Side-chain substitutions in a minibinder against a YCII-related domain-containing protein

The target was a YCII-related domain-containing protein from Actinomycetes.

Target sequence: MGTYLVLIYDDETRFADTPPEVMADMHEKHVAFIANNKAAIRGGAQLDTSDTATTIRQTEGGVTVTDGTFLETKEVLGGYYVIEAADYDEALALAKQVPSVYGAVEVWPQREMGPDLQTGQ

Starting binder sequence: MRRRRLRRRALRLARREVLRRLRRRAYRFAGYRYDADARILKGVVVVDVDVRLDLDGDGDFDDRRGRIRYGFAYDVDDVDNSDHPPIMAPFSR

Modelled complex:
């Protein structure tokens, strides 16, 4: 049993020109995913637009703070789920149900803590 | 009756959350319309929220730039449990 992040990327600049029925269909697909898989889902949210992100970098001259995402890409992170799955193949099977309009979905295994770090005793 | 109570509770929670988010947004609007519907689907209460903003005070709530949709899913067994927040559907526009 492990924890996985499902990261949803999309081209937000195209949403204003996307027919409203396409946007509504995508919403319903996410709702169906949540309802069908509630036992496996630990969390999820839509993120705000990429221009609301802040990038913080540690440099030799100190900390810099700039508006926007670190990676300047056409597709940006727009939402996520946190899921539990028995293994990576099950996590992929769940993630295949997660749609995006113009982008893609990434699955990232969360690193398990080693035995030396798991005990708080 | 349990279903009706669950839907009413989820509608109240979703409204509270949406109004909190509207208050925290960085842009201005002159007014808003709020519509929501709750349904039970496979053990979750889904609240679909449609917000329409009047961006410039002219009474026009149909500008696509001012339309915001939210989806919240509350576990029917935990809808009254504040320690178990809802899942917000990752696609709301």
């Amino acid at each position: 049993m492990g924890t996985y992040l499902v990261l949803i990327y999309d081209d937000e600049t195209r949403f204003a020109d996307t027919p409203p029925e396409v946007m509504a269909d995508m919403h319903e697909k996410h709702v169906a995913f949540i309802a069908n898989n509630k036992a496996a889902i630990r969390g999820g949210a839509q993120l705000d637009t990429s221009d609301t992100a802040t990038t913080i970098r540690q440099t030799e001259g100190g900390v810099t703070v700039t508006d926007g995402t670190f990676l300047e890409t056409k597709e940006v992170l727009g939402g996520y789920y946190v899921i539990e799955a028995a293994d990576y193949d099950e996590a992929l099977a769940l993630a295949k149900q997660v749609p995006s309009v113009y982008g893609a979905v990434e699955v990232w295994p969360q690193r398990e803590m080693g035995p030396d770090l798991q005990t708080g005793q | 009756m349990r279903r009706r109570r669950l839907r009413r509770r989820a509608l109240r929670l979703a409204r509270r959350e949406v109004l909190r988010r509207l208050r925290r947004r960085a842009y201005r609007f002159a007014g808003y319309r709020y519509d929501a519907d709750a349904r039970i689907l496979k053990g979750v209460v889904v609240v679909d929220v449609d917000v329409r903003l009047d961006l410039d005070g002219d009474g026009d709530f149909d500008d696509r730039r001012g339309r915001i949709r939210y989806g919240f899913a509350y576990d029917v067994d935990d809808v009254d449990n504040s320690d178990h927040p809802p899942i917000m559907a990752p696609f709301s526009r």

All structures and binding outcomes described here were predicted by computation, and none was measured in an experiment.

The first design changed R to I at position 69, in the binder's third strand, and the predicted effect was neutral. The arginine had only grazed target residues P20, M23 and A24, whereas the isoleucine rested against target H27. Trading these glancing contacts for one made by a compact nonpolar side chain appeared to be an even exchange, and the starting sequence remained the best design so far.

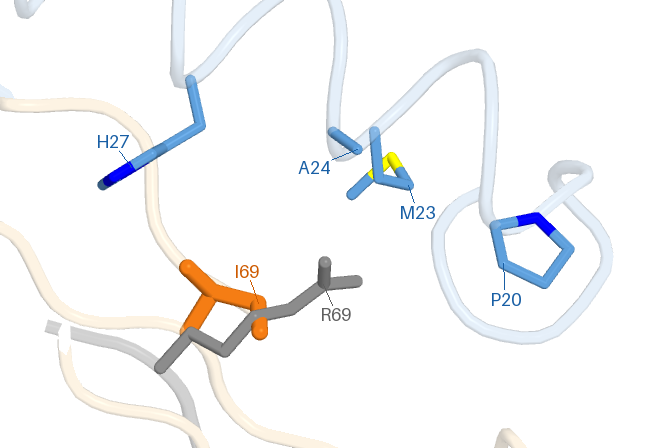
R to I at binder position 69, with the old side chain in gray, the new one in orange, and target residues P20, M23, A24 and H27 in blue. Only one of the repeated predictions is pictured each time, with dashes for its possible hydrogen bonds; the text goes by what most predictions agree on, which may be fewer bonds.

Substituting K to F at position 42, in a binder loop, had a strongly negative predicted effect. The lysine had lain against target A35 and N36 and formed a hydrogen bond to N36. A phenylalanine side chain cannot make that bond, but the variant could not be placed reliably on the target, so the cause of the decline remained uncertain. The substitution was dropped.

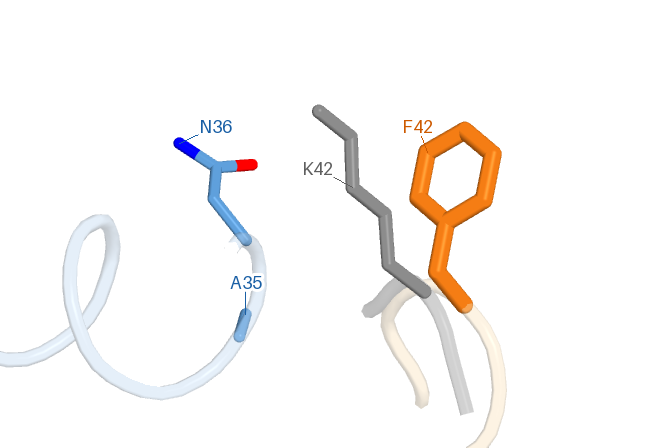
K to F at binder position 42, with the variant overlaid on the earlier design's pose beside target A35 and N36.

For V to Y at position 44, in the binder's second strand, the predicted effect was also strongly negative. The valine had fitted against A35 and K38 on a target helix. With tyrosine, no dependable binding arrangement emerged. The much larger ring may have been hard to accommodate between strand and helix, and valine was retained.

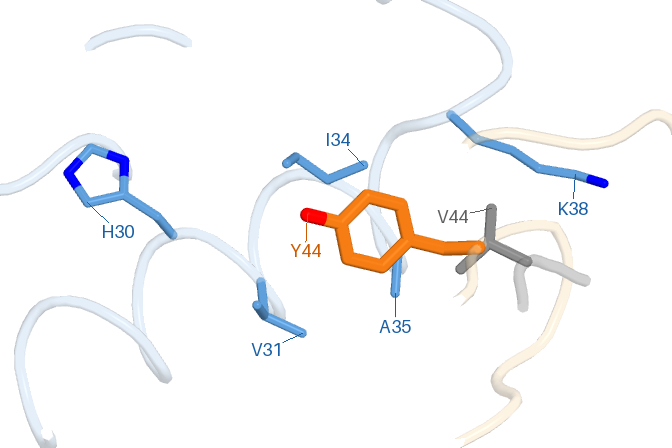
V to Y at binder position 44, superimposed on the earlier design's pose, with target H30, V31, I34, A35 and K38.

The substitution A to V at position 73, in the third strand, had a large positive predicted effect. Alanine had scarcely reached target I34, while valine, with its added methyl groups, settled against it. Better hydrophobic packing was the likely source of the gain. Binder L41 and K42 lost their contacts with target A35, and K42 lost its hydrogen bond to target N36, which suggested that these interactions were dispensable. This became the best design so far, and V73 was carried forward.

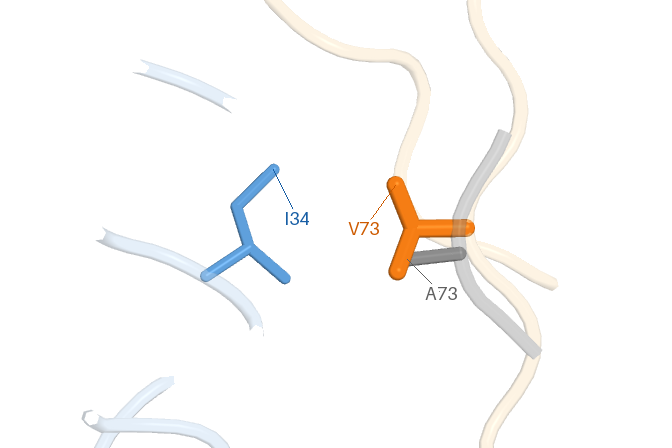
A to V at binder position 73, shown with target I34.

On that background, R to W at position 69 gave a negative predicted effect. The arginine now lay at the very edge of contact with target Q46, and the tryptophan did no more than brush the same residue. The large ring found no new partner, but the contacts did not explain why it fared worse. Arginine stayed.

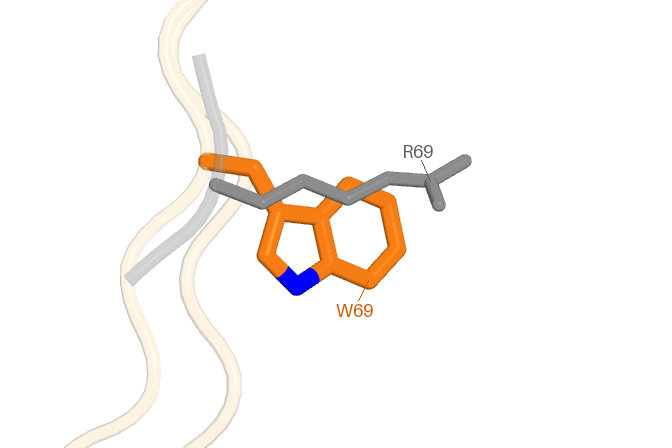
R to W at binder position 69, with no target residue near enough to be drawn.

A strongly negative predicted effect followed from I to Y at position 87, in the loop near the binder's C terminus. The isoleucine had nestled among target I34, I41, G43 and G44. Tyrosine kept the contacts with I41 and G43 and added a hydrogen bond to the I41 backbone, but gave up the packing against I34 and G44. Next to it, binder M88 lost its main-chain hydrogen bond with target G44 and its packing against target Q46. The longer side chain probably displaced this stretch of loop, and the design was set aside.

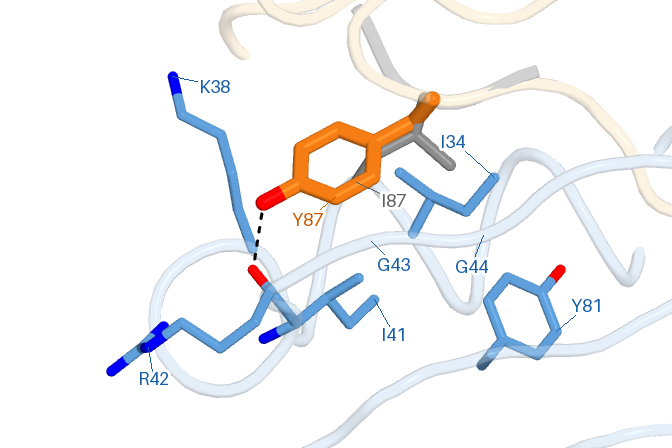
I to Y at binder position 87, among target I34, K38, I41, R42, G43, G44 and Y81.

In the same loop, A to F at position 89 produced a predicted effect that was large and negative. The alanine had made only faint contact with target H27, V31, I34 and Q46. Phenylalanine pressed against target H27, H30, V31 and I34, and binder P90 gained a contact with target G79. The added contacts gave no direct account of the decline, though the ring may have been too bulky to sit comfortably between the loop and the target helix. It was not kept.

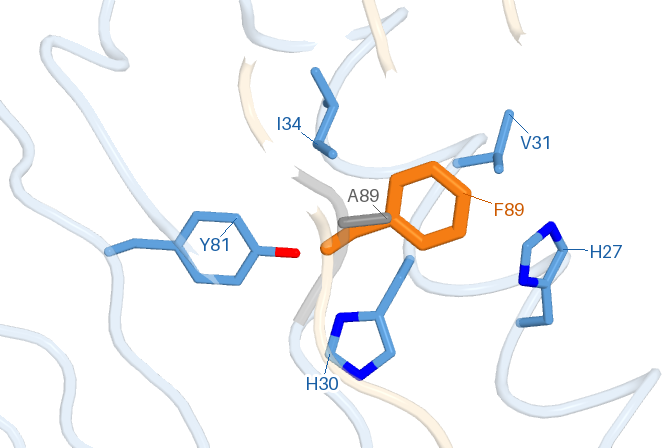
A to F at binder position 89, with target H27, H30, V31, I34 and Y81.

The predicted effect of A to W at position 89 was likewise strongly negative. Where alanine had only skimmed the surface, tryptophan lay against target H27, H30, I34 and Y81. Binder I87 lost its contact with target I41, and the main-chain hydrogen bond between binder M88 and target G44 disappeared, consistent with a large ring pushing its neighbours out of place. A new salt bridge from binder D77 to target K38 did not compensate, and the best design so far was unchanged.

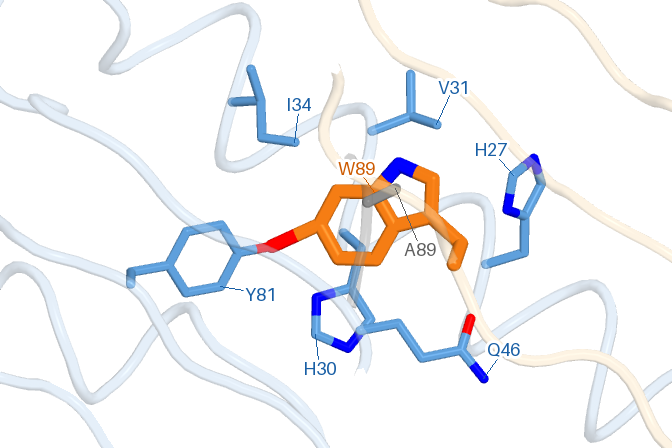
A to W at binder position 89, with target H27, H30, V31, I34, Q46 and Y81.

Another design combined D to P at position 48 with S to A at position 92, and the predicted effect was strongly negative. Binder D48, in the second strand, had formed a hydrogen bond to target H27 while lying near the like charge of target E28. Binder S92 had also bonded to H27 and, through its backbone, to target Q46. The variant had no reliable placement on the target and was discarded. Proline lacks an amide hydrogen and often disrupts strands, and alanine lacks the serine hydroxyl, so either substitution or both could have been responsible.

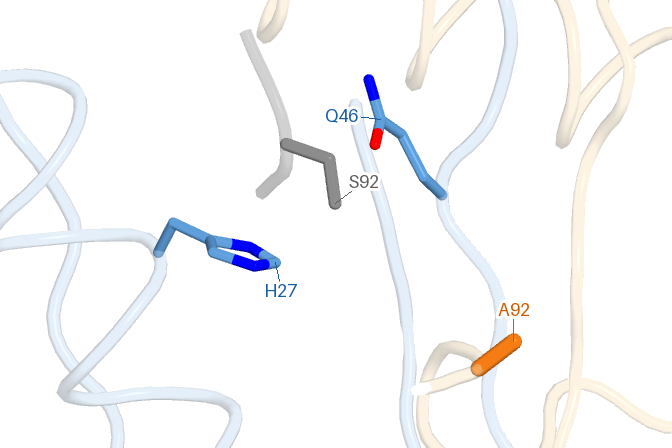
S to A at binder position 92, with the variant overlaid on the earlier design's pose near target H27 and Q46.

Pairing L to I at position 6 with A to F at position 89 also had a large negative predicted effect. Position 6, in the binder's first helix, made no persistent contact with the target as either residue. The phenylalanine this time leaned on target I34 and Y81, in place of alanine's light contacts. Since F89 had fared much worse on its own, it was the likelier cause. Neither substitution was adopted.

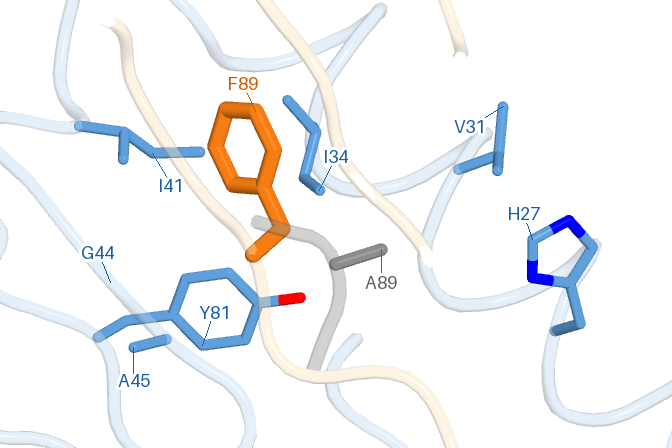
A to F at binder position 89, with target H27, V31, I34, I41, G44, A45 and Y81.

With I to S at position 87, the predicted effect was strongly negative. The small polar serine gave up the isoleucine's packing against target I34, I41, G43 and G44, keeping only a slight touch on G44. As with tyrosine, binder M88 lost its main-chain hydrogen bond to target G44 and its packing against target Q46. That a larger and a smaller residue caused similar losses suggested that isoleucine both filled a hydrophobic site and held the adjacent backbone in position. It was retained.

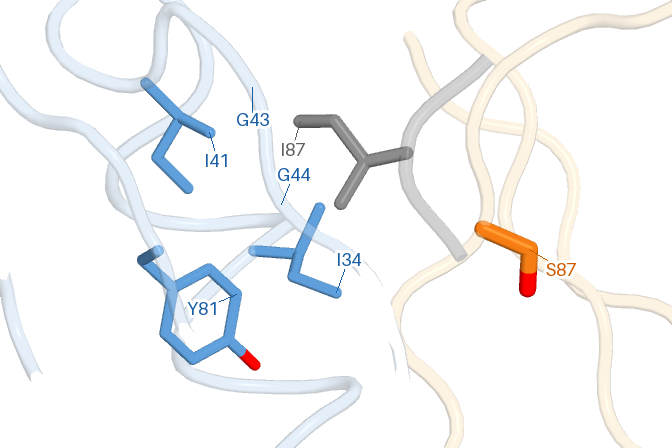
I to S at binder position 87, with target I34, I41, G43, G44 and Y81.

Changing F to P at position 91 had a strongly negative predicted effect as well. The phenylalanine had occupied a largely hydrophobic pocket formed by target F15, M23, M26, H30 and V101, while its backbone hydrogen-bonded to target H27. Proline merely grazed target H27 and Q46. Binder P90 picked up a backbone bond to H27 but lost its contact with target I8. Emptying the pocket was the most plausible cost, perhaps compounded by proline's restricted backbone, and F91 stayed.

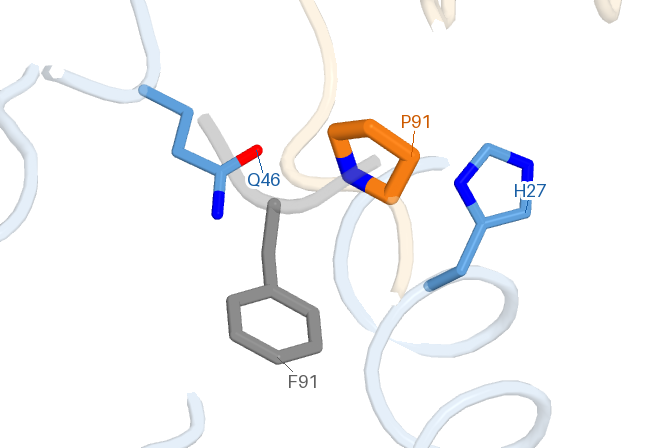
F to P at binder position 91, with the old binder overlaid on the new pose beside target H27 and Q46.

The substitutions R to E at position 64 and M to E at position 88 were made together, with a positive predicted effect. Binder R64, in a loop, had brushed target F15, A16, T18 and P20, whereas E64 made no lasting contact. Binder M88 had formed main-chain hydrogen bonds with target G44, A45 and Q46 and rested against the latter two. E88 kept only the bond to G44 and the packing against A45. Elsewhere, binder R69 gained a backbone hydrogen bond to target Q46 and binder P90 met target G79, while binder I87 lost contact with target G44. These mixed changes did not clearly explain the gain, and neither substitution could be credited alone. Both joined V73 in the best design so far.

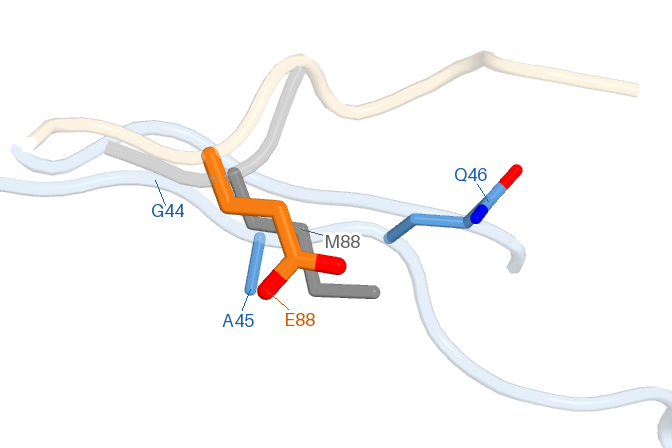
M to E at binder position 88, with target G44, A45 and Q46.

At the binder's C terminus, R to K at position 93 had a negative predicted effect. The arginine had lain against target F15 and hydrogen-bonded to the backbone of target L47, while lysine only just reached target Q46. Binder R69 lost its bond to Q46 and binder P90 lost its packing against target I8 and G79, although the loop gained contacts with target H27 and G44. Because the charge was conserved, the reach and hydrogen-bonding geometry of the guanidinium group seemed to be what mattered. Arginine was kept.

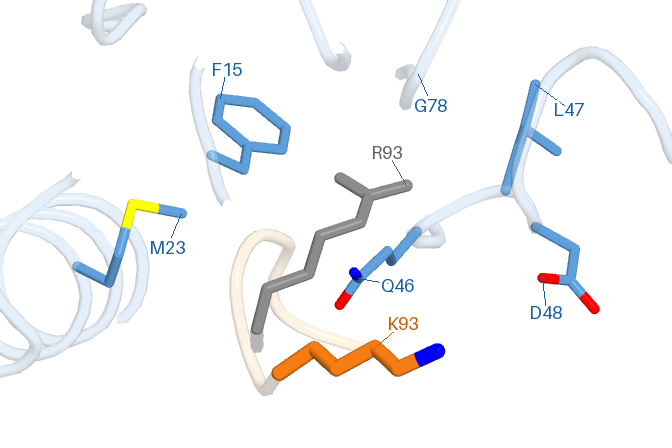
R to K at binder position 93, with target F15, M23, Q46, L47, D48 and G78.

The predicted effect of A to K at position 89 was strongly negative. Alanine had lightly touched target H27, V31, I34, A45 and Q46. Lysine extended along target H27 and H30 and formed a hydrogen bond to H27, while binder S92 lost its own bond to H27 and gained one to Q46. A long, charged side chain was probably ill suited to this confined, partly nonpolar site, and the substitution was rejected.

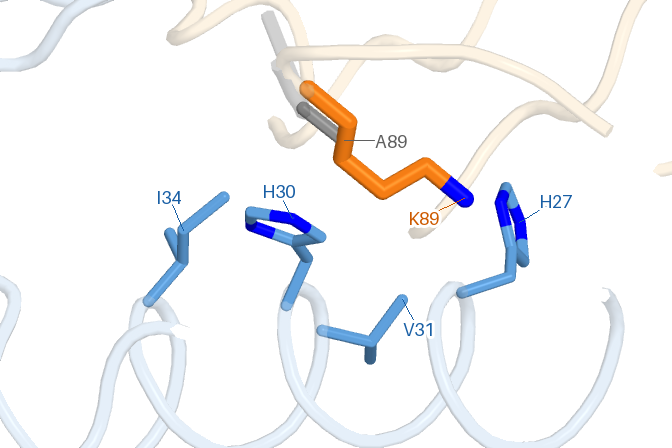
A to K at binder position 89, with target H27, H30, V31 and I34.

For A to V at position 89, the predicted effect was positive. Valine turned alanine's marginal contacts with target H27 and V31 into close packing, and binder R93 gained a hydrogen bond to target Q46. Taken with the results for phenylalanine, tryptophan and lysine, this suggested a space with room for a small branched side chain and little more. The valine was kept.

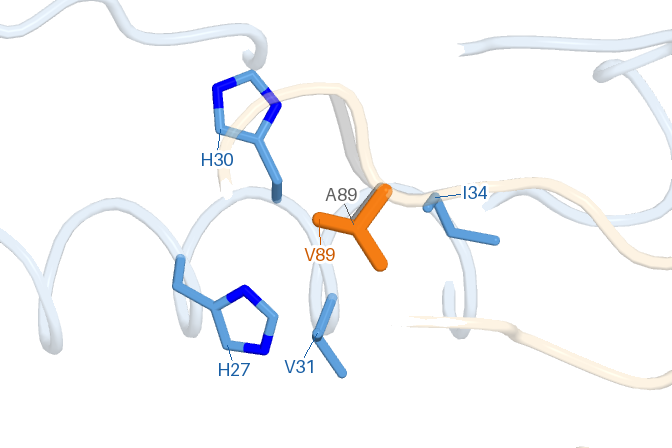
A to V at binder position 89, with target H27, H30, V31 and I34.

This design was the best overall. It carried R to E at position 64, A to V at position 73, M to E at position 88 and A to V at position 89. Relative to the starting binder, their combined predicted effect was strongly positive, and the interface was modelled with confidence.

Final binder sequence: MRRRRLRRRALRLARREVLRRLRRRAYRFAGYRYDADARILKGVVVVDVDVRLDLDGDGDFDDERGRIRYGFVYDVDDVDNSDHPPIEVPFSR

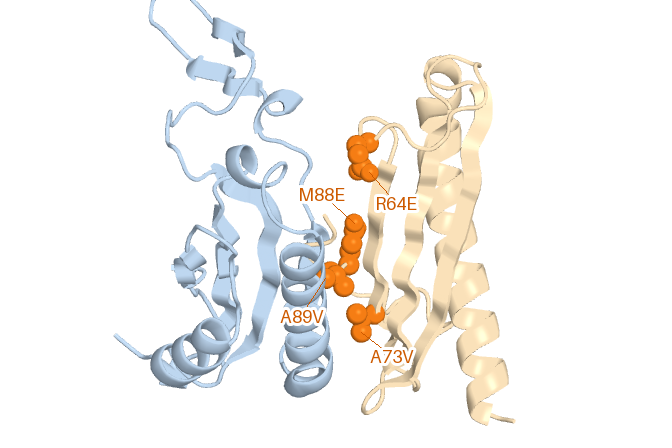
The whole final complex, with the target in pale blue, the binder in pale orange, and the side chains that differ from the start as orange spheres.

Against this target, the predictions favored a binder whose C-terminal loop, from position 87 to 93, carried much of the interface. They favored a branched aliphatic residue at 87 against target I34, I41 and G43, a small nonpolar one at 89 against target H27 and V31, and an aromatic ring at 91 in the pocket of target F15, M23, M26, H30 and V101. Arginine was preferred to lysine at 93, where it reached target F15, M23, Q46 and the L47 backbone. Position 88 bonded to target G44 through its main chain as either methionine or glutamate. Binder P90 sat against target I8, H30, G79 and Y81, and binder S92 bonded to target H27 and Q46, though neither was varied alone.

The binder's strands supplied most of the remaining contact, along the target helix. Here the predictions favored compact hydrophobic side chains, with valines at 44 and 73 against target A35 and I34, accompanied by the unvaried V46 against target V31. Around them lay salt bridges from binder R39 to target E28 and from binder D75 to target K38, and a hydrogen bond from binder D48 to target H27.

The predictions disfavored the aromatic residues tried at binder positions 42, 44, 69, 87 and 89, as well as serine at 87, lysine at 89, proline at 91, and proline at 48 combined with alanine at 92. Where an alanine fell just short of the target helix, they favored the modest step to valine, while the larger side chains tried at 89 added contacts but weakened predicted binding.